A nanobody against a ChrR-like cupin domain

The starting design was a nanobody that sat with all three of its CDR loops against the strands and loops of its target, a ChrR-like cupin domain-containing protein from Pseudomonadota. Every structure and binding effect described here was computed, and none was measured in an experiment.

The target sequence: MTKYVMKNEREFKDDSAVGHAIPRAVLYDGMGFQTSVVRMYKGQDLGMHRHDSWVQVFVLSGRLHCSIEDRECGPGDYYCVEPGDEHREIGLEDNTDILLIKALPNIQYQVEPQPV

The starting nanobody: QVQLVESGGGSVQAGGSLRLSCAASGKTLRTWKIGWFRQAPGKEREGVAALWPIVDNTYYADSVKGRFTVSLDNAKNTVYLQMNSLKPEDTALYYCAATQRGYIDLLEPSSYDYWGQGTQVTVSA

A model of the two together, with the target as the first chain:
């Protein structure tokens, strides 16, 4: 059955990550994956982390920095994080919305800092 | 891995100025959180100023606000602490520190992973 989540019907809930709430509106959850909209703010720092499954990111609005190849991504830009790839995202503007599609299950690990 | 080397310390009369430098190697600091800390003899290490360049975020301890300025020269990968209107109570060993952690108190020493060796600042009455 076709289901709609119109832009004004998105239900953002705080998703606990790295000590700060990250608003997430789940659009679809099933069939081995989840699609959501994640809202980042300017200065939102997800810290170095990795996943055990793939994650796809499509920027809907705003701008973010991704540590992989030191790229800044704006509306229309896309990247896929392969399982195990270490990365860090930083929000560069308020209302940086991303469409996030991830395999389920998707276990996230924080990456420990290297000793000096 | 990032390596940090402070310089620019010295002796100065009260009311004077000094500029400290923190040269980084191994990693560019643009996305990093960088803090300046100081420790006077017999005291705890305390946060002085912090910078997160990519979002142009700065923070200062109340005791130095209006007198100290932190900045980054991206081309030299060097963080500066400009210290004006120095007072004898600013006398301390000054350290720079850096981290990539996602959520931290920017002036809390335990939030930082990489540290320089320190540079001494002495302010005479």
């Amino acid at each position: 059955m076709t289901k709609y989540v119109m832009k004004n019907e998105r239900e953002f809930k705080d998703d606990s990550a790295v000590g700060h709430a990250i608003p997430r509106a789940v659009l679809y959850d099933g069939m081995g994956f989840q699609t959501s909209v994640v809202r980042m703010y300017k200065g939102q720092d997800l810290g170095m982390h990795r996943h055990d499954s793939w994650v796809q990111v499509f920027v809907l609005s705003g701008r973010l920095h991704c540590s992989i190849e030191d790229r800044e991504c704006g509306p229309g830009d896309y990247y896929c994080v392969e399982p195990g790839d270490e990365h860090r995202e930083i929000g560069l503007e308020d209302n940086t919305d991303i469409l996030l599609i991830k395999a389920l299950p998707n276990i996230q690990y924080q990456v420990e800092p290297q000793p000096v | 891995q990032v390596q940090l080397v402070e310089s620019g310390g010295g002796s100065v009369q009260a009311g004077g100025s000094l500029r400290l430098s923190c040269a980084a190697s191994g990693k560019t600091l643009r996305t990093w959180k960088i803090g300046w800390f100081r420790q006077a003899p017999g005291k705890e290490r305390e946060g002085v100023a912090a910078l997160w360049p990519i979002v142009d975020n700065t923070y200062y301890a109340d005791s130095v606000k209006g007198r100290f300025t932190v900045s980054l020269d991206n081309a030299k990968n060097t963080v500066y602490l400009q210290m004006n209107s120095l007072k004898p109570e600013d006398t301390a060993l000054y350290y720079c520190a850096a981290t990539q952690r996602g959520y931290i108190d920017l002036l809390e020493p335990s939030s930082y992973d990489y540290w320089g060796q320190g540079t001494q600042v002495t302010v005479s009455a």

Numbering runs sequentially along each chain, without an antibody scheme. In CDR1, the binder's R30 and K33 formed salt bridges with target E72 and D45, respectively, while binder T31 touched target H65 and made a backbone hydrogen bond to target R88. In CDR2, W52 lay against the target's G43, D45 and I90, I54 against its H65, I90 and L92, and V55 against its K42 and G43. In CDR3, Y103 covered target V18 through H20 and hydrogen-bonded to target Q44, while D113 and Y114 met the target's C-terminal tail. This design was the first baseline, the standard a mutant had to beat.

The first mutant, I54→A/Y103→L/Y114→N, was predicted to diminish binding sharply. It could not be placed on the target with confidence, so its contacts were unknown. Each swap shrank a side chain at the interface, which may have left too little surface to hold the nanobody in place.

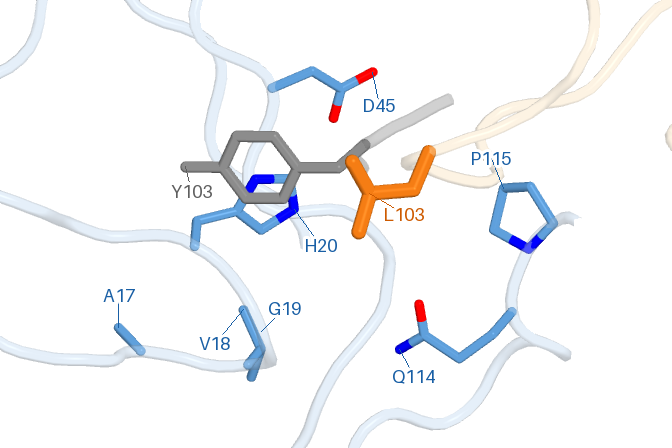
The binder's Y103→L swap is shown near target V18, G19 and H20, with the old side chain gray, the new one orange and target residues blue. In every panel, a dashed line is a polar contact in that particular model; only those that persist from model to model count as bonds in the text.

Next came V55→Y/Q100→N/Y103→W, which was also predicted to diminish binding greatly. Binder Q100 had made a backbone hydrogen bond to target R88, but no reliable pose emerged to show its fate. A tyrosine may have been too bulky where valine had met target K42 and G43, though the swaps could not be judged separately.

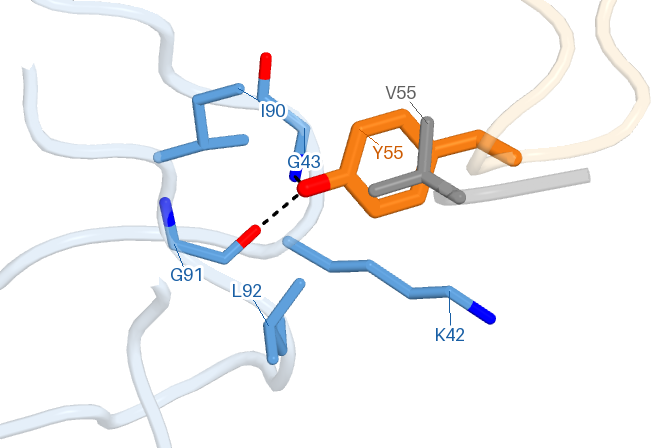
The binder's V55→Y swap is shown with target K42, G43 and L92.

With T31→N/I54→W/D113→G, predicted binding was again much diminished, and the placement was uncertain. Tryptophan plausibly crowded the patch of target H65, I90 and L92, and glycine had no side chain to rest on target P113 as the aspartate had.

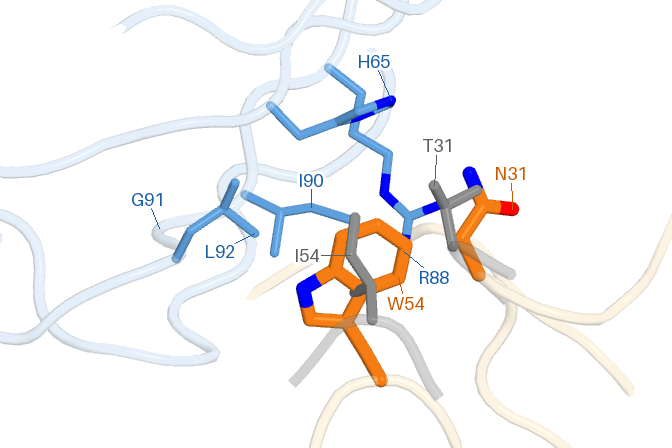
The binder's I54→W and T31→N swaps appear beside target H65, R88, I90 and L92.

The mutant W52→F/D105→N/L106→M was predicted to boost binding greatly. Phenylalanine kept the tryptophan's contacts with target G43, D45 and I90, and binder V55 now reached target L92 as well. Perhaps the smaller ring let CDR2 settle closer to this partly hydrophobic surface. Binder positions 105 and 106 had no lasting contact with the target before or after, but an indirect contribution could not be excluded. All three swaps were carried forward as the new baseline.

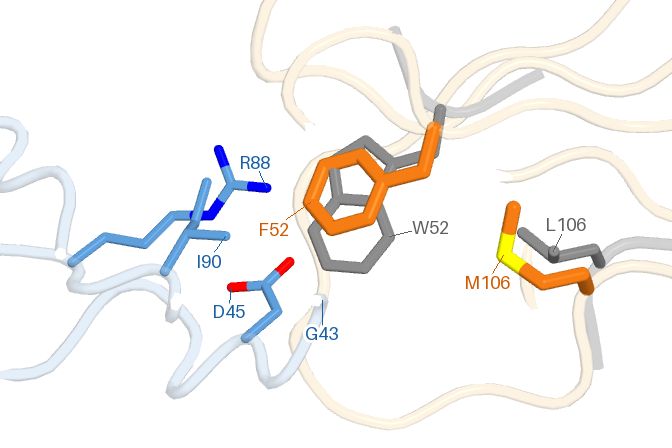
The binder's W52→F and L106→M swaps are shown with target G43, D45, R88 and I90.

Against that baseline, N57→D/R101→G/Y103→F was predicted to diminish binding. Phenylalanine lay on target H20 just as the baseline's tyrosine did. The binder lost glancing contacts from position 57 to target K42 and G43 and from position 101 to target P113, and its T31 came away from target I90, which it touched in the baseline. Adding an acid while removing an arginine may also have suited this rather acidic site poorly.

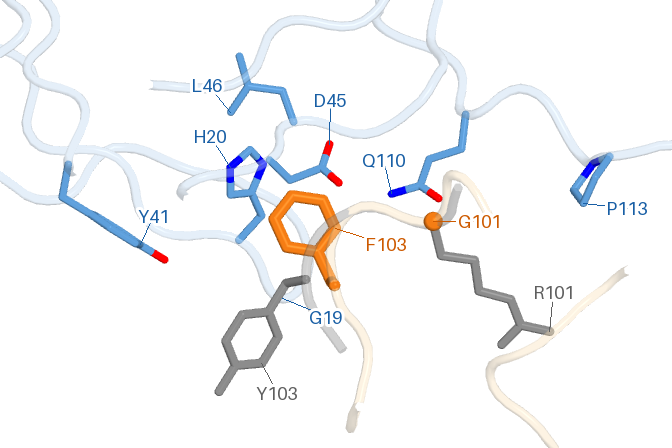
The binder's Y103→F and R101→G swaps appear with target H20, D45 and P113.

Predicted binding was diminished by K33→Y/Y103→F/E108→A too. Binder Y33 traded the salt bridge with target D45 for a hydrogen bond, and binder F52 lost touch with target G43. The new F103 added a contact with target L46, while binder position 108 had no steady partner either way. The bulky tyrosine at 33 may have disturbed the fit of nearby F52.

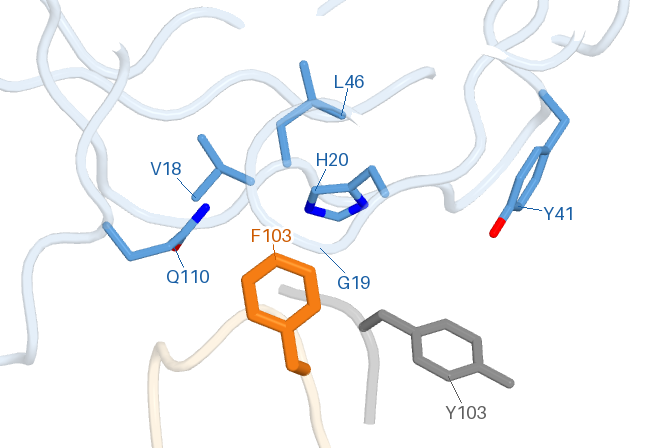
The binder's Y103→F swap is shown among target G19, H20, Y41 and L46.

The combination T31→Y/V55→L/Y103→L was predicted to diminish binding severely. Binder Y31 kept the backbone hydrogen bond to target R88 but leaned on target H65 and D70 instead of I90. Binder L55 held only target G43, and L103 merely grazed target H20. The unchanged binder residues suffered too: I54 lost target H65 and I90, and F52 lost target G43. The larger side chains at 31 and 55 seemed to have pried CDR2 from its seat.

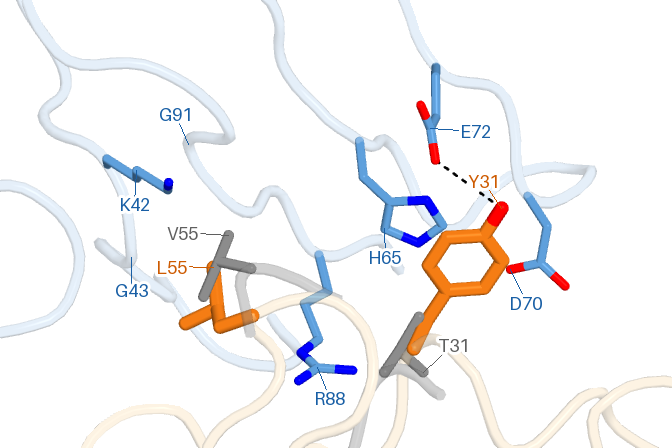
The binder's T31→Y and V55→L swaps appear with target K42, G43, H65, D70 and R88.

For T31→R/I54→H/G102→I, the prediction was strongly diminished binding, with no dependable pose. Binder T31 and I54 had both rested on target I90, a hydrophobic side chain likely to be a poorer partner for arginine or histidine. Binder G102 had skimmed target D45, L46 and G47, where there may have been little spare room.

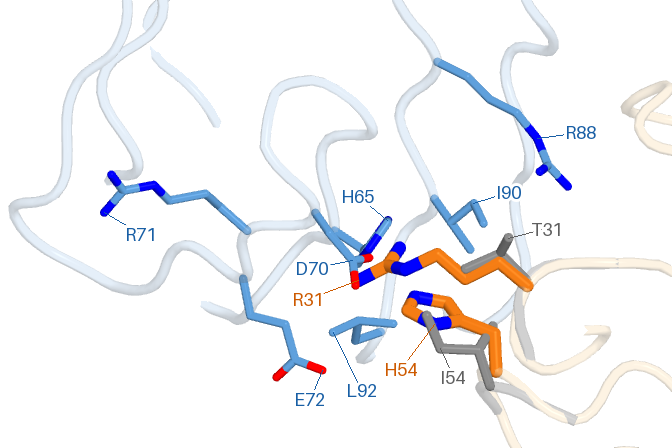
The binder's T31→R and I54→H swaps are laid onto the baseline's pose near target H65, R88, I90 and L92.

Swapping F52→L/G102→I/Y103→L was predicted to diminish binding by a wide margin. The isoleucine did make contact, with target H20, L46 and G47, but binder L103 lost its hold and L52 retained only target G43. The backbone hydrogen bond from binder Q100 to target R88 disappeared, as did the contact of binder D113 with target P113. Filling the space at 102 may have displaced the rest of CDR3.

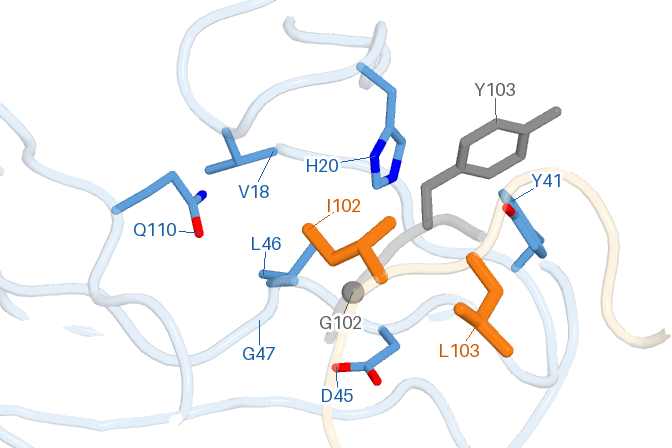
The binder's G102→I and Y103→L swaps are shown with target H20, D45, L46 and G47.

The mutant R30→D/G102→N/Y114→F was predicted to diminish binding steeply, and its position on the target was unresolved. In the baseline, binder R30 formed salt bridges with target D70 and E72. An aspartate there would face like charges, a plausible cause, although replacing the flexible glycine could also have mattered.

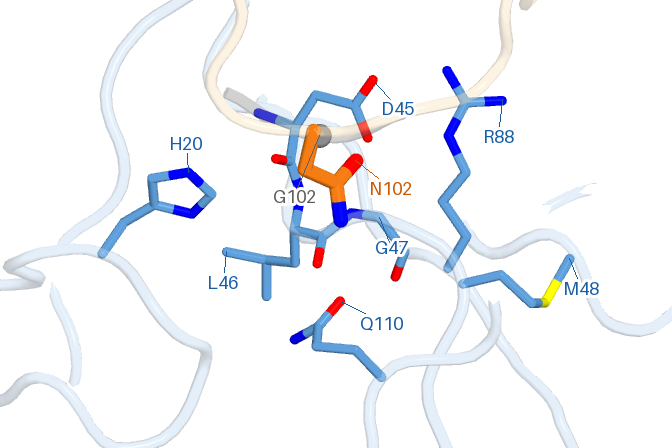
The binder's G102→N swap is laid onto the baseline's pose beside target D45, L46 and G47.

Greatly diminished binding was also the prediction for T31→E/F52→S/G102→R. Without a trustworthy pose, only the old contacts offered clues. Serine could hardly cover target G43, D45 and I90 as the ring had, and the other swaps put long, charged side chains where small ones had sat close to the target.

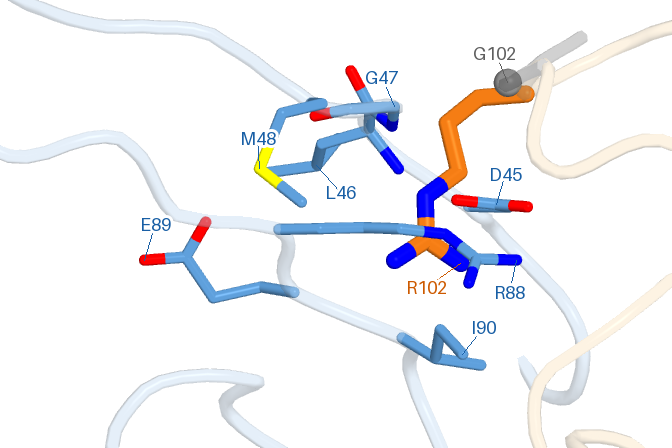
The binder's G102→R swap is overlaid on the baseline's pose near target D45, L46, G47 and R88.

Then T28→S/N57→D/Y103→I was predicted to diminish binding. The isoleucine still lay against target G19 and H20, and binder position 28 had no stable contact in either form. As in the earlier mutant carrying N57→D, the light touch on target K42 and G43 vanished and binder T31 left target I90. That repetition cast suspicion on the aspartate without isolating it.

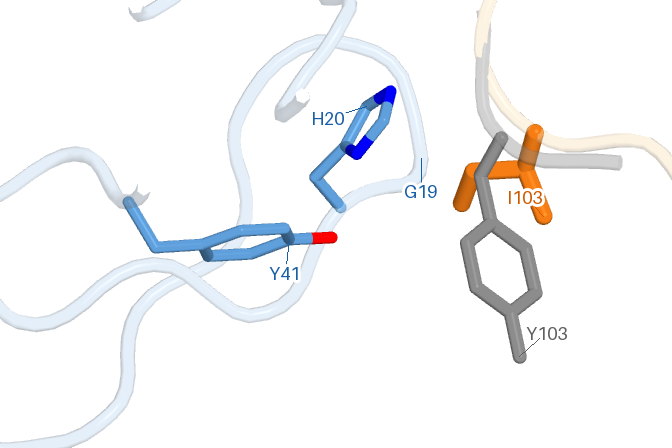
The binder's Y103→I swap appears with target G19, H20 and Y41.

With F52→I/D113→G/Y114→D, binding was predicted to diminish markedly. The nanobody shifted on the target, and its I52 only brushed target G43. Its residues 113 and 114 let go of the target's tail, while its Q1 and T31 lost target V116 and I90, respectively. Like leucine, isoleucine appeared to be a poor substitute for a flat ring at 52.

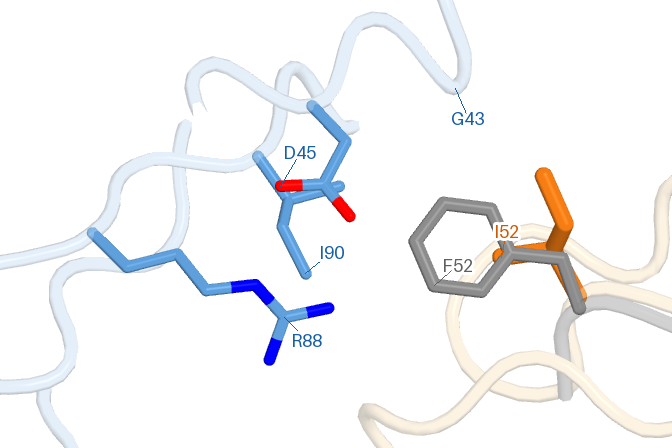
The binder's F52→I swap is shown with target G43, D45, R88 and I90.

The swaps R30→Y/I54→F/Y103→F were predicted to diminish binding heavily, and they yielded no convincing pose. Tyrosine lacked the charge to pair with target D70 and E72, and a rigid ring at binder position 54 may have fitted target H65, I90 and L92 less well than isoleucine.

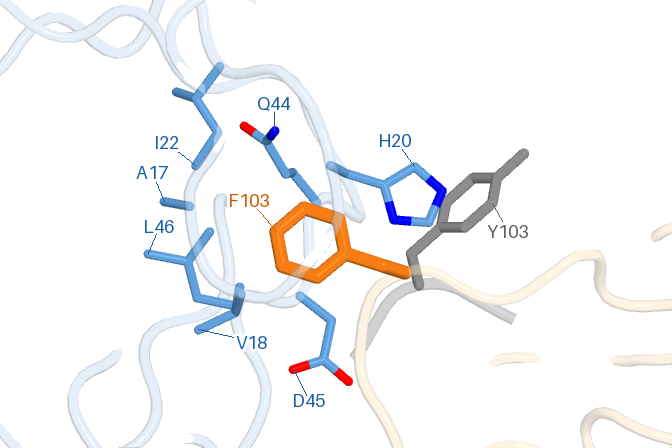
The binder's Y103→F swap appears among target H20, Q44, D45 and L46.

The mutant K33→H/Y103→W/Y114→S was predicted to boost binding. Tryptophan kept the contact with target H20, extended onto target L46 and hydrogen-bonded to that residue's backbone, while its own backbone bonded to that of target D45. Binder H33 stayed against target D45, with a hydrogen bond replacing the salt bridge, and binder R101 gained a salt bridge with target E112. The serine gave up the tyrosine's contacts with target Q114 and V116, a loss the gains apparently outweighed. Tryptophan could not take sole credit, since Y103→W had also appeared, with different companions, in a mutant that fared very poorly. All three swaps were kept.

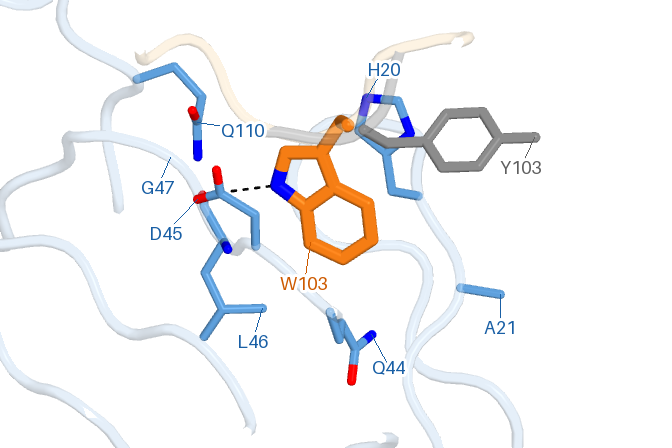
The binder's Y103→W swap is shown with target H20, Q44, D45 and L46.

That mutant was the best design overall. It differed from the start by K33→H/W52→F/Y103→W/D105→N/L106→M/Y114→S, which together were predicted to boost binding greatly, and its interface was modelled with confidence.

The final nanobody: QVQLVESGGGSVQAGGSLRLSCAASGKTLRTWHIGWFRQAPGKEREGVAALFPIVDNTYYADSVKGRFTVSLDNAKNTVYLQMNSLKPEDTALYYCAATQRGWINMLEPSSYDSWGQGTQVTVSA

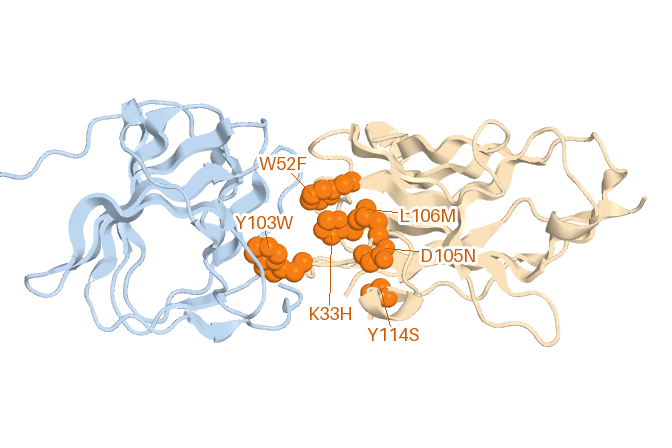
The whole final complex shows the target in pale blue and the binder in pale orange, with side chains that differ from the start as orange spheres.

What did this target want from a binder? Because swaps always came in groups, each preference was an inference. The predictions favored a snug, hydrophobic CDR2, with phenylalanine at 52 over target G43, D45 and I90, and the compact, branched I54 and V55 beside it on target L92. In CDR1 they favored a positive R30 facing target E72, a small T31 by target R88 and I90, and histidine or lysine at 33 as a partner for target D45. In CDR3 they favored Q100 with its backbone bond to target R88, R101 near target E112, glycine at 102 and, in this setting, tryptophan at 103 spanning target H20 and L46. The binder's tyrosine at 114 was dispensable in the final combination.

The predictions argued against nonaromatic residues at binder position 52, much smaller or ring-bearing ones at 54, extra bulk at 31 or 55, loss of the positive charge at 30, and each side chain tried at 102.